Student: A phenylalanine sits on a strand beside a helix in our target, the YqiA/YcfP family alpha/beta fold hydrolase from Croceibacter atlanticus. How does a minibinder meet that site?

The target is: MNILYLHGLDSSLSEEKLEVLKPHGNIFYPQLDYRENSNCLDYVLKQYKDLKFHAIIGSSMGGFLGYHISNALNAPALLFNPALAYRTVHQDMRLIINDKPNYKSLILGAKDTVVTPVSTLDFVSHHINSKTNFSIKIRQELEHRIPVNIFEEEVKIFFNQVITTNK

The starting binder is: MIFTIKGIDLSLIESLEIRYRSADGSASARITYKDEDGNPRSLVYSDRLKDLRELFIVPDSKIDLIR

Predicted structure:
């Protein structure tokens, strides 16, 4: 199983979170400079054009990318506090036509003041695509950054869902 | 009140899990919240919806949702 991880602004995949992902497959976690590359979406799609991804995981700005890459590749996505409605650093976006069913699991921190659950629910309710199935969780103690224990819990649940429905 | 889920204010919700299948409109939600007296409550909901917006009843504030 090939897994794409997309980090947030000025961030990277920590060693602890990489170890959480490794049991689930081959992990691809490109280093992305959202400030110098305003078209990270097309950059990622071009870099991996010959590779099939079975899962997309992203946080914040990487959650924004993951949402749209999931549509482009028709791959299931696990997105933590995805910056869908607003981003502090500009990213060009082209229309992506989602022509096949896909699944998105959104994990939202109730205490996230950078990417609020209200803004995310507002975005999703206005941009409903008839091809996307959603699982949306709000976790009361969760802030913008995702602790490794919560990351591991949600990753395990996500891959159990992907394996069960991937027939 | 801008956002409610099954009539429950988002600010009262302690945990929320929604599943929505867009192809047939099947939806389920598990909501835990505290009522006005502070007592823990849970709601399990299942229905067929025309779209996901039917879970998020926001009476006549569509302009705020567009922002």
């Amino acid at each position: 199983m090939n897994i794409l991880y997309l980090h947030g602004l000025d961030s990277s995949l920590s060693e602890e979170k990489l170890e959480v992902l490794k049991p689930h497959g081959n992990i691809f976690y490109p280093q992305l400079d959202y400030r110098e590359n305003s078209n990270c979406l097309d950059y990622v799609l071009k870099q991996y054009k010959d590779l099939k991804f079975h899962a997309i995981i992203g946080s914040s700005m990487g959650g924004f990318l993951g949402y749209h890459i999931s549509n482009a590749l028709n791959a299931p996505a696990l997105l933590f506090n995805p910056a869908l409605a607003y981003r502090t650093v500009h990213q060009d976006m082209r229309l992506i036509i989602n022509d096949k069913p896909n699944y998105k699991s959104l994990i939202l921190g109730a205490k996230d003041t950078v990417v609020t659950p209200v803004s995310t629910l507002d975005f999703v309710s206005h941009h409903i695509n008839s091809k996307t199935n959603f699982s949306i969780k709000i976790r009361q103690e969760l802030e913008h950054r995702i602790p490794v224990n919560i990351f591991e819990e949600e990753v395990k649940i996500f891959f159990n869902q992907v394996i069960t429905t991937n027939k | 009140m801008i956002f409610t889920i099954k009539g429950i204010d988002l600010s009262l919700i302690e945990s929320l899990e929604i599943r929505y299948r867009s192809a047939d409109g099947s939806a389920s939600a598990r909501i835990t919240y505290k009522d006005e007296d502070g007592n823990p409550r849970s709601l399990v909901y299942s229905d067929r919806l025309k779209d996901l917006r039917e879970l998020f009843i926001v009476p006549d504030s569509k302009i705020d949702l567009i922002r």

Tutor: Every structure and outcome here is a computed estimate, presumably reasonable but not measured. The binder has 67 residues, so numbers above 100 always belong to the target. Your phenylalanine is F134. Binder residues L16, I18 and Y20 pair backbone to backbone with I138, I136 and F134, while binder loops rest against the helix, from V118 to S125.

Student: What comes of T to K at position 4?

Tutor: T4 has no lasting contact with the target, and predicted binding is unchanged. Lysine makes none either, so the starting design stays.

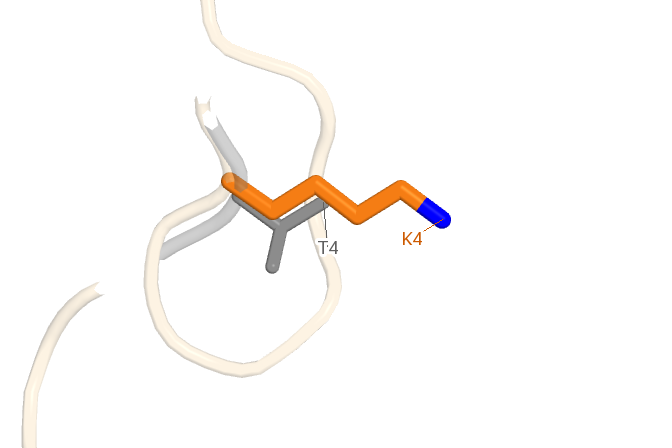
T to K at position 4, old side chain gray and new orange, with no target residue (blue in other close-ups) near enough to draw. Throughout, dashed lines are the polar contacts of just the one model drawn; the text counts only contacts that most of the models share.

Student: And S to D at position 15, with L to E at position 65?

Tutor: S15, on the strand, grazes I138 and Q140, while loop residue L65 has no stable partner. The pair is predicted to be neutral and is dropped. D15 only brushes I138 and E65 engages nothing, although R53 now meets H126.

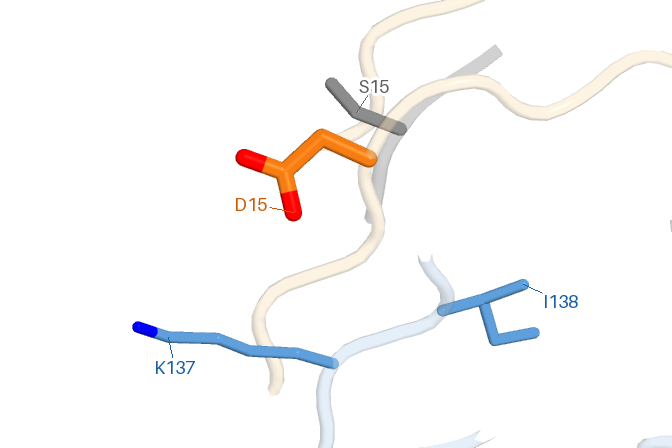
S to D at position 15, with target K137 and I138.

Student: What about S to A at position 22?

Tutor: This loop serine hydrogen-bonds to N133 and the backbone of S130, K131 and T132. The modelled interface improves, making this the best design so far. Alanine lies against S130 and K131 and keeps a backbone bond to N133. Perhaps the hydroxyl's bonds do not repay the cost of shedding water.

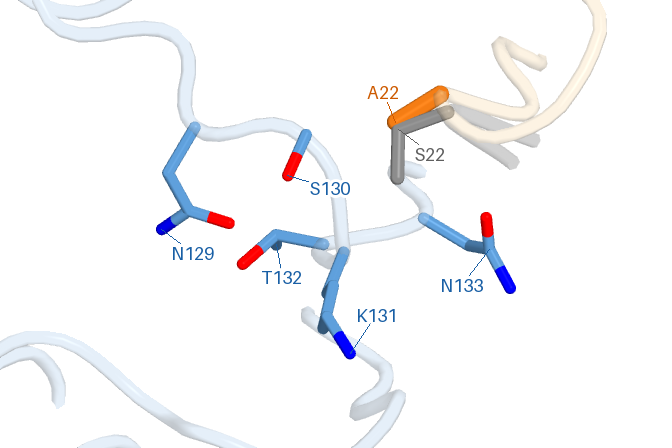
S to A at position 22, with target N129 through N133.

Student: How does F to I at position 56 fare?

Tutor: F56 reaches from a loop to L121 and S125. Predicted binding holds level, so F56 stays. Isoleucine covers L121 and D122, suggesting that either hydrophobic side chain can serve against the helix.

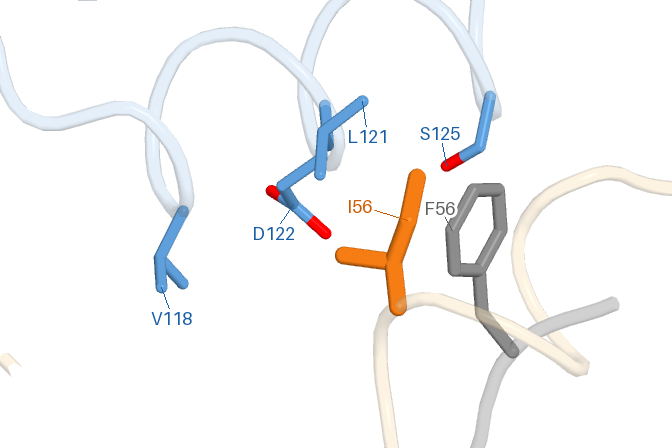
F to I at position 56, with target V118, L121, D122 and S125.

Student: Suppose we combine A to S at position 22 and R to L at position 53?

Tutor: A22 contacts S130, K131 and N133, and loop residue R53 leans on S125. This candidate is about as likely to bind, by the model, and is set aside. The binder shifts, serine bonds to S130 and N133, and leucine still meets S125. The substitutions might offset each other, but leucine's own effect is not isolated.

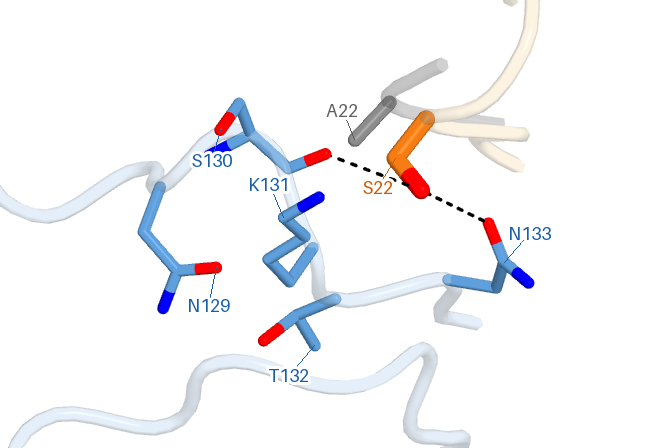
A to S at position 22, with target N129 through N133.

Student: What does I to V at position 13 do?

Tutor: In the best design so far, loop residue I13 has no consistent target contact. Predicted binding is greatly improved, and V13 is carried forward. Valine merely skims I138, so the contacts do not explain the gain.

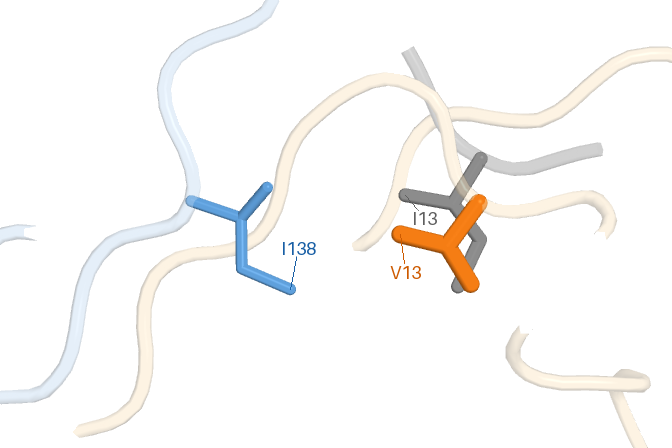
I to V at position 13, with target I138.

Student: And A to G at position 22?

Tutor: A22 now rests on K131, with its backbone bonded to N133. The substitution is predicted to weaken binding, so alanine stays. Glycine loses those contacts, the binder moves, and E14 replaces L16 in pairing with I138. A methyl group probably steadies this loop, whereas glycine leaves it flexible.

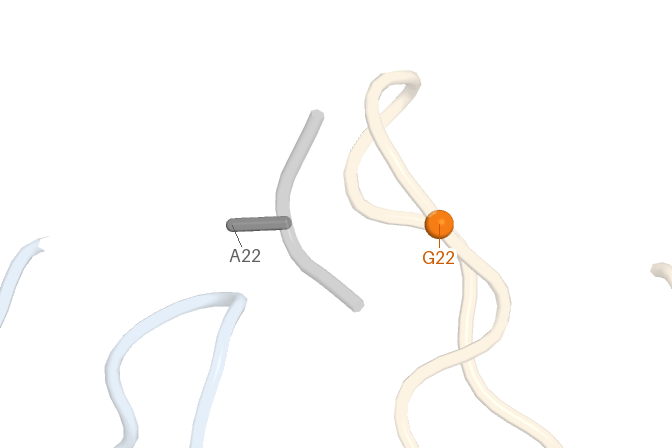
A to G at position 22, with the old binder overlaid on the new pose and no target residue near enough to draw.

Student: What happens with R to D at position 21?

Tutor: R21, on the strand, only brushes N133. Predicted binding is sharply reduced, and arginine is retained. Aspartate brushes N133 too, so the contacts offer no explanation. The reversed charge or aspartate's low strand propensity may matter.

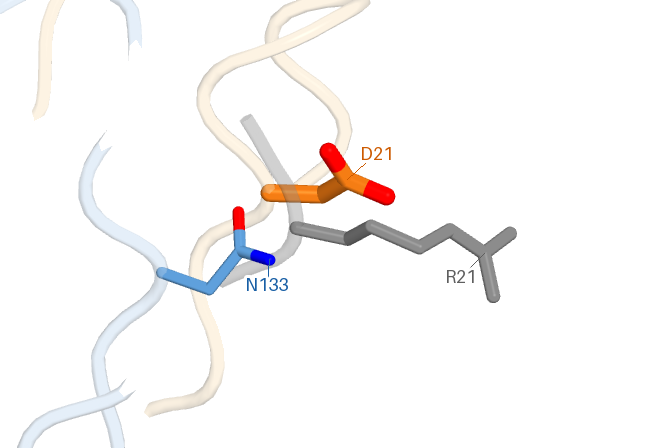
R to D at position 21, with target N133.

Student: How about S to T at position 15?

Tutor: S15 is still in light contact with I138 and Q140. The substitution is predicted to be deleterious and is not kept. Threonine touches the same residues just as lightly, leaving the cause unclear.

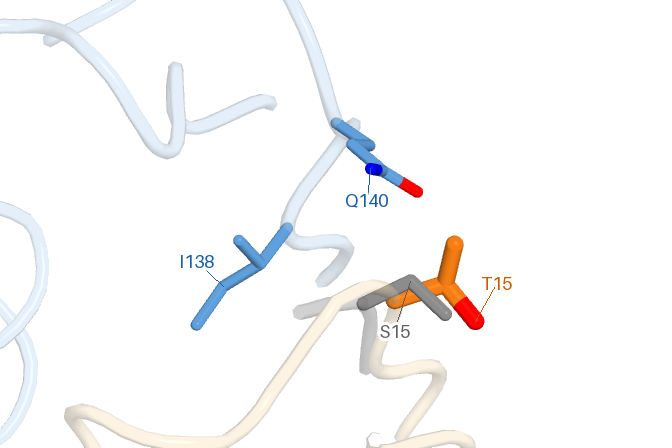
S to T at position 15, with target I138 and Q140.

Student: And R to D at position 53?

Tutor: R53 lies across S125 and I128. The modelled interface deteriorates badly, so R53 remains. Aspartate scarcely reaches S125, and in the shifted pose F3 loses D122 and L10 loses L121. Since the earlier leucine keeps the S125 contact, a longer, partly nonpolar side chain may matter more than positive charge.

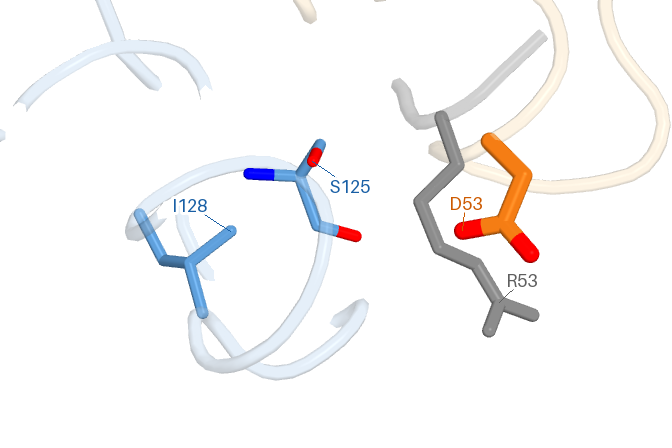
R to D at position 53, with target S125 and I128.

Student: What of I to L at position 18, together with R to D at position 19?

Tutor: I18 pairs with the backbone of I136, and its strand neighbour R19 grazes F134. This candidate is more likely to bind, by the model, and becomes the best design so far. Leucine keeps the pairing and also nestles against I136, while D19 skims F134 and S135, and E17 eases off K137. The added hydrophobic contact may help, but neither substitution can be credited alone.

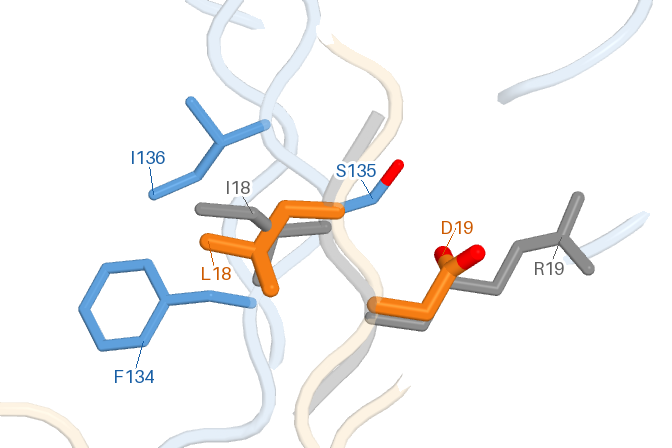
I to L at position 18 and R to D at position 19, with target F134, S135 and I136.

Student: What follows from S to K at position 11?

Tutor: S11, in a loop, has a glancing contact with V118. The substitution is predicted to be neutral, so serine stays. Lysine finds no regular partner, suggesting that the lost contact matters little.

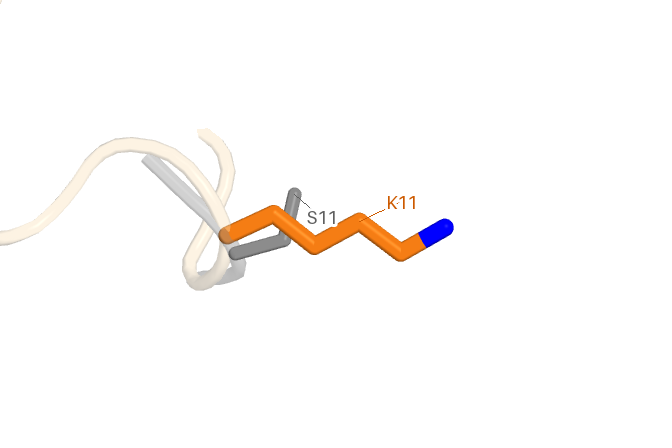
S to K at position 11, with no target residue near enough to draw.

Student: And L to I at position 16?

Tutor: L16 engages I138 through both backbone and side chain. The model makes this candidate far less likely to bind, and it is discarded. Isoleucine loses both interactions and only grazes I136, while the binder shifts and A22 leaves K131 and N133. Branching next to the backbone may fit poorly here, even at the same size.

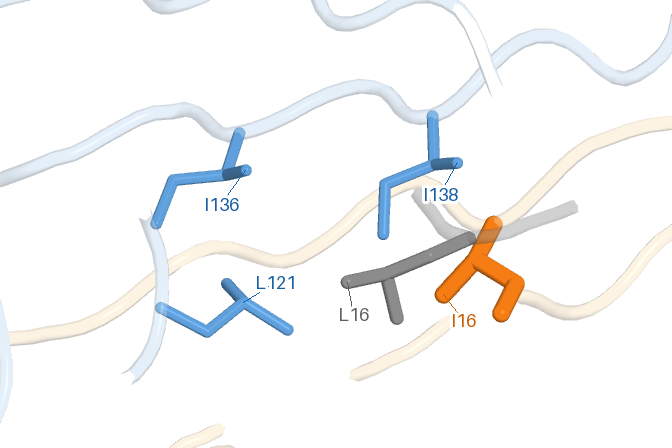
L to I at position 16, with target L121, I136 and I138.

Student: What about L to F at position 16, plus L to Y at position 52?

Tutor: L16 holds I138 as before, and loop residue L52 sits against F134. Predicted binding is greatly reduced, so both leucines stay. F16 keeps I138 and adds L121, while Y52 spreads over S125, I128, S130 and F134 and bonds to the I128 backbone. Yet the pose changes, and F56 loses L121. The extra bulk may displace the binder, though either substitution could be responsible.

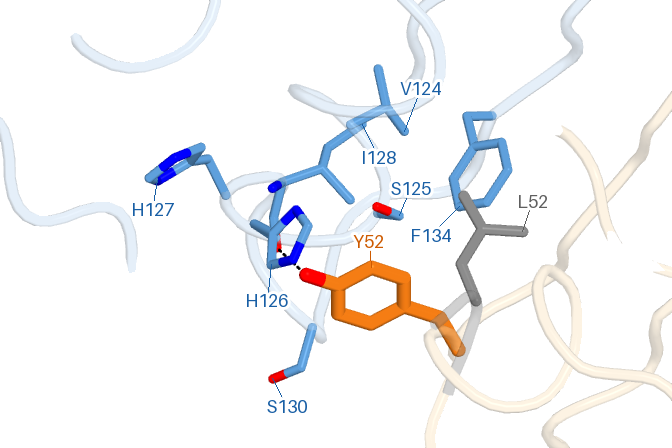
L to Y at position 52, with target residues including S125, I128, S130 and F134.

Student: How does E to L at position 17 turn out?

Tutor: E17, mid-strand, lightly touches I136 and K137. The substitution is predicted to weaken binding severely and is rejected. Leucine settles on S135, the binder moves, and L16 loses its hold on I138. Possibly glutamate helps align the strands by its attraction to K137.

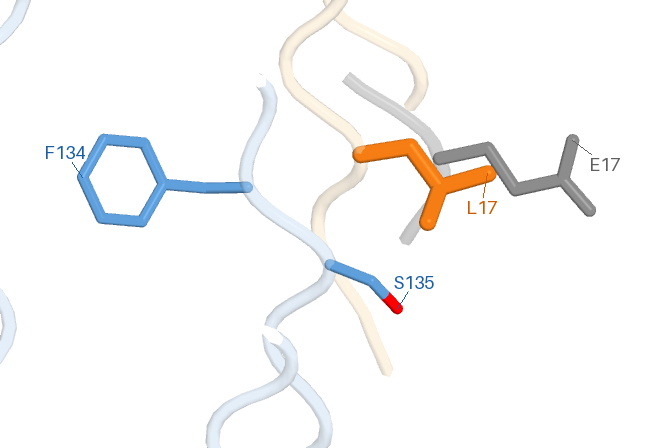
E to L at position 17, with target F134 and S135 and the old binder overlaid on the new pose.

Student: And Y to W at position 20?

Tutor: Y20 pairs with the backbone of F134 and also rests against that residue. The modelled interface deteriorates sharply, so tyrosine stays. Tryptophan makes a backbone bond to N133 instead, and L52 also loses F134. The larger ring system probably does not fit this spot.

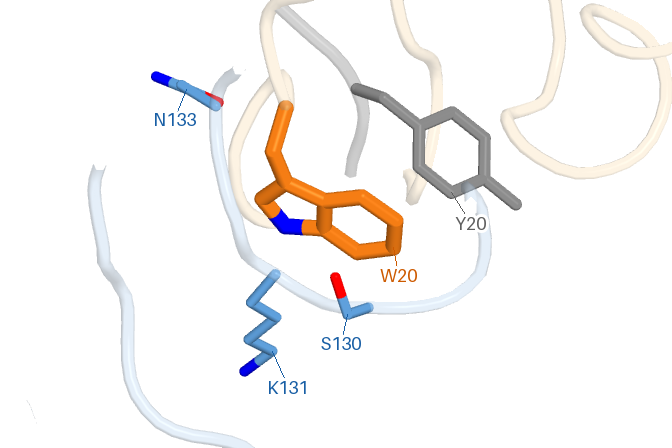
Y to W at position 20, with target S130, K131 and N133 and the old binder overlaid on the new pose.

Student: What does F to M at position 3 do?

Tutor: F3, in a loop, contacts D122. The substitution is predicted to be beneficial and is kept. Methionine reaches L121 as well as D122, and M1 now meets D122 too. A flexible side chain may follow the helix surface better than a rigid ring.

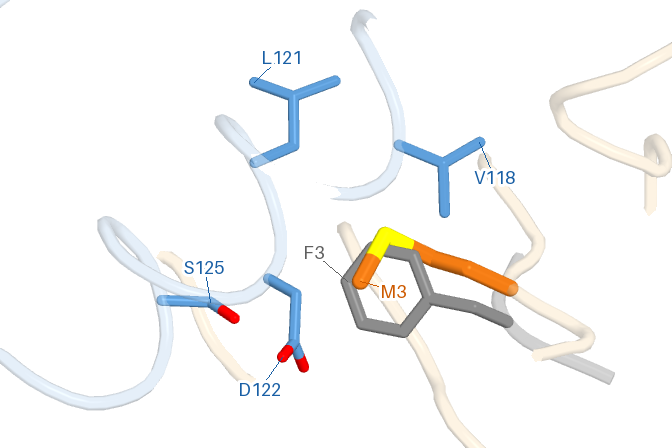
F to M at position 3, with target V118, L121, D122 and S125.

Student: Which design is best overall?

Tutor: That candidate, which carries M3, V13, L18, D19 and A22. Its predicted binding is greatly improved over the start, and the interface is modelled with confidence.

Its sequence is: MIMTIKGIDLSLVESLELDYRAADGSASARITYKDEDGNPRSLVYSDRLKDLRELFIVPDSKIDLIR

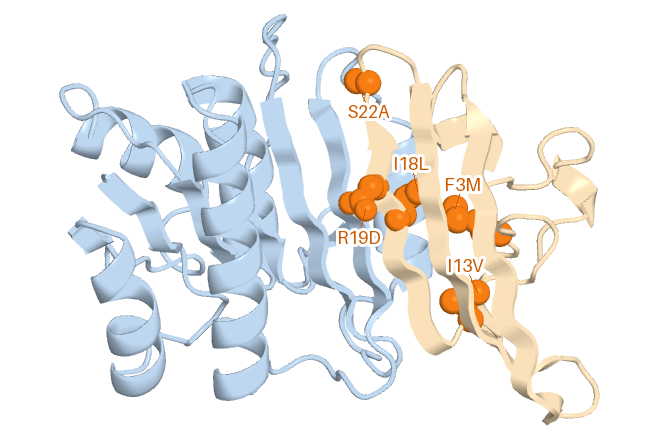
The final complex, target pale blue and binder pale orange, with side chains that differ from the start as orange spheres.

Student: So what does this target want from a binder?

Tutor: The predictions favor a strand whose E14, L16, L18 and Y20 pair with the backbone of Q140, I138, I136 and F134. They prefer leucine at 16, tyrosine at 20 and alanine at 22 against the target loop. Around the strand, they favor hydrophobic M3, L10 and F56 on L121, leucine at 52 on F134, and a side chain at 53 long enough to reach S125. V13 is favored for unclear reasons, and L18 and D19 as a pair.

They argue against isoleucine at 16, tryptophan at 20, glycine at 22, aspartate at 53, and enlarging 16 and 52 together. They also favor keeping S15, E17 and R21 over threonine, leucine and aspartate respectively, so even a strand position with little target contact may not be free to change.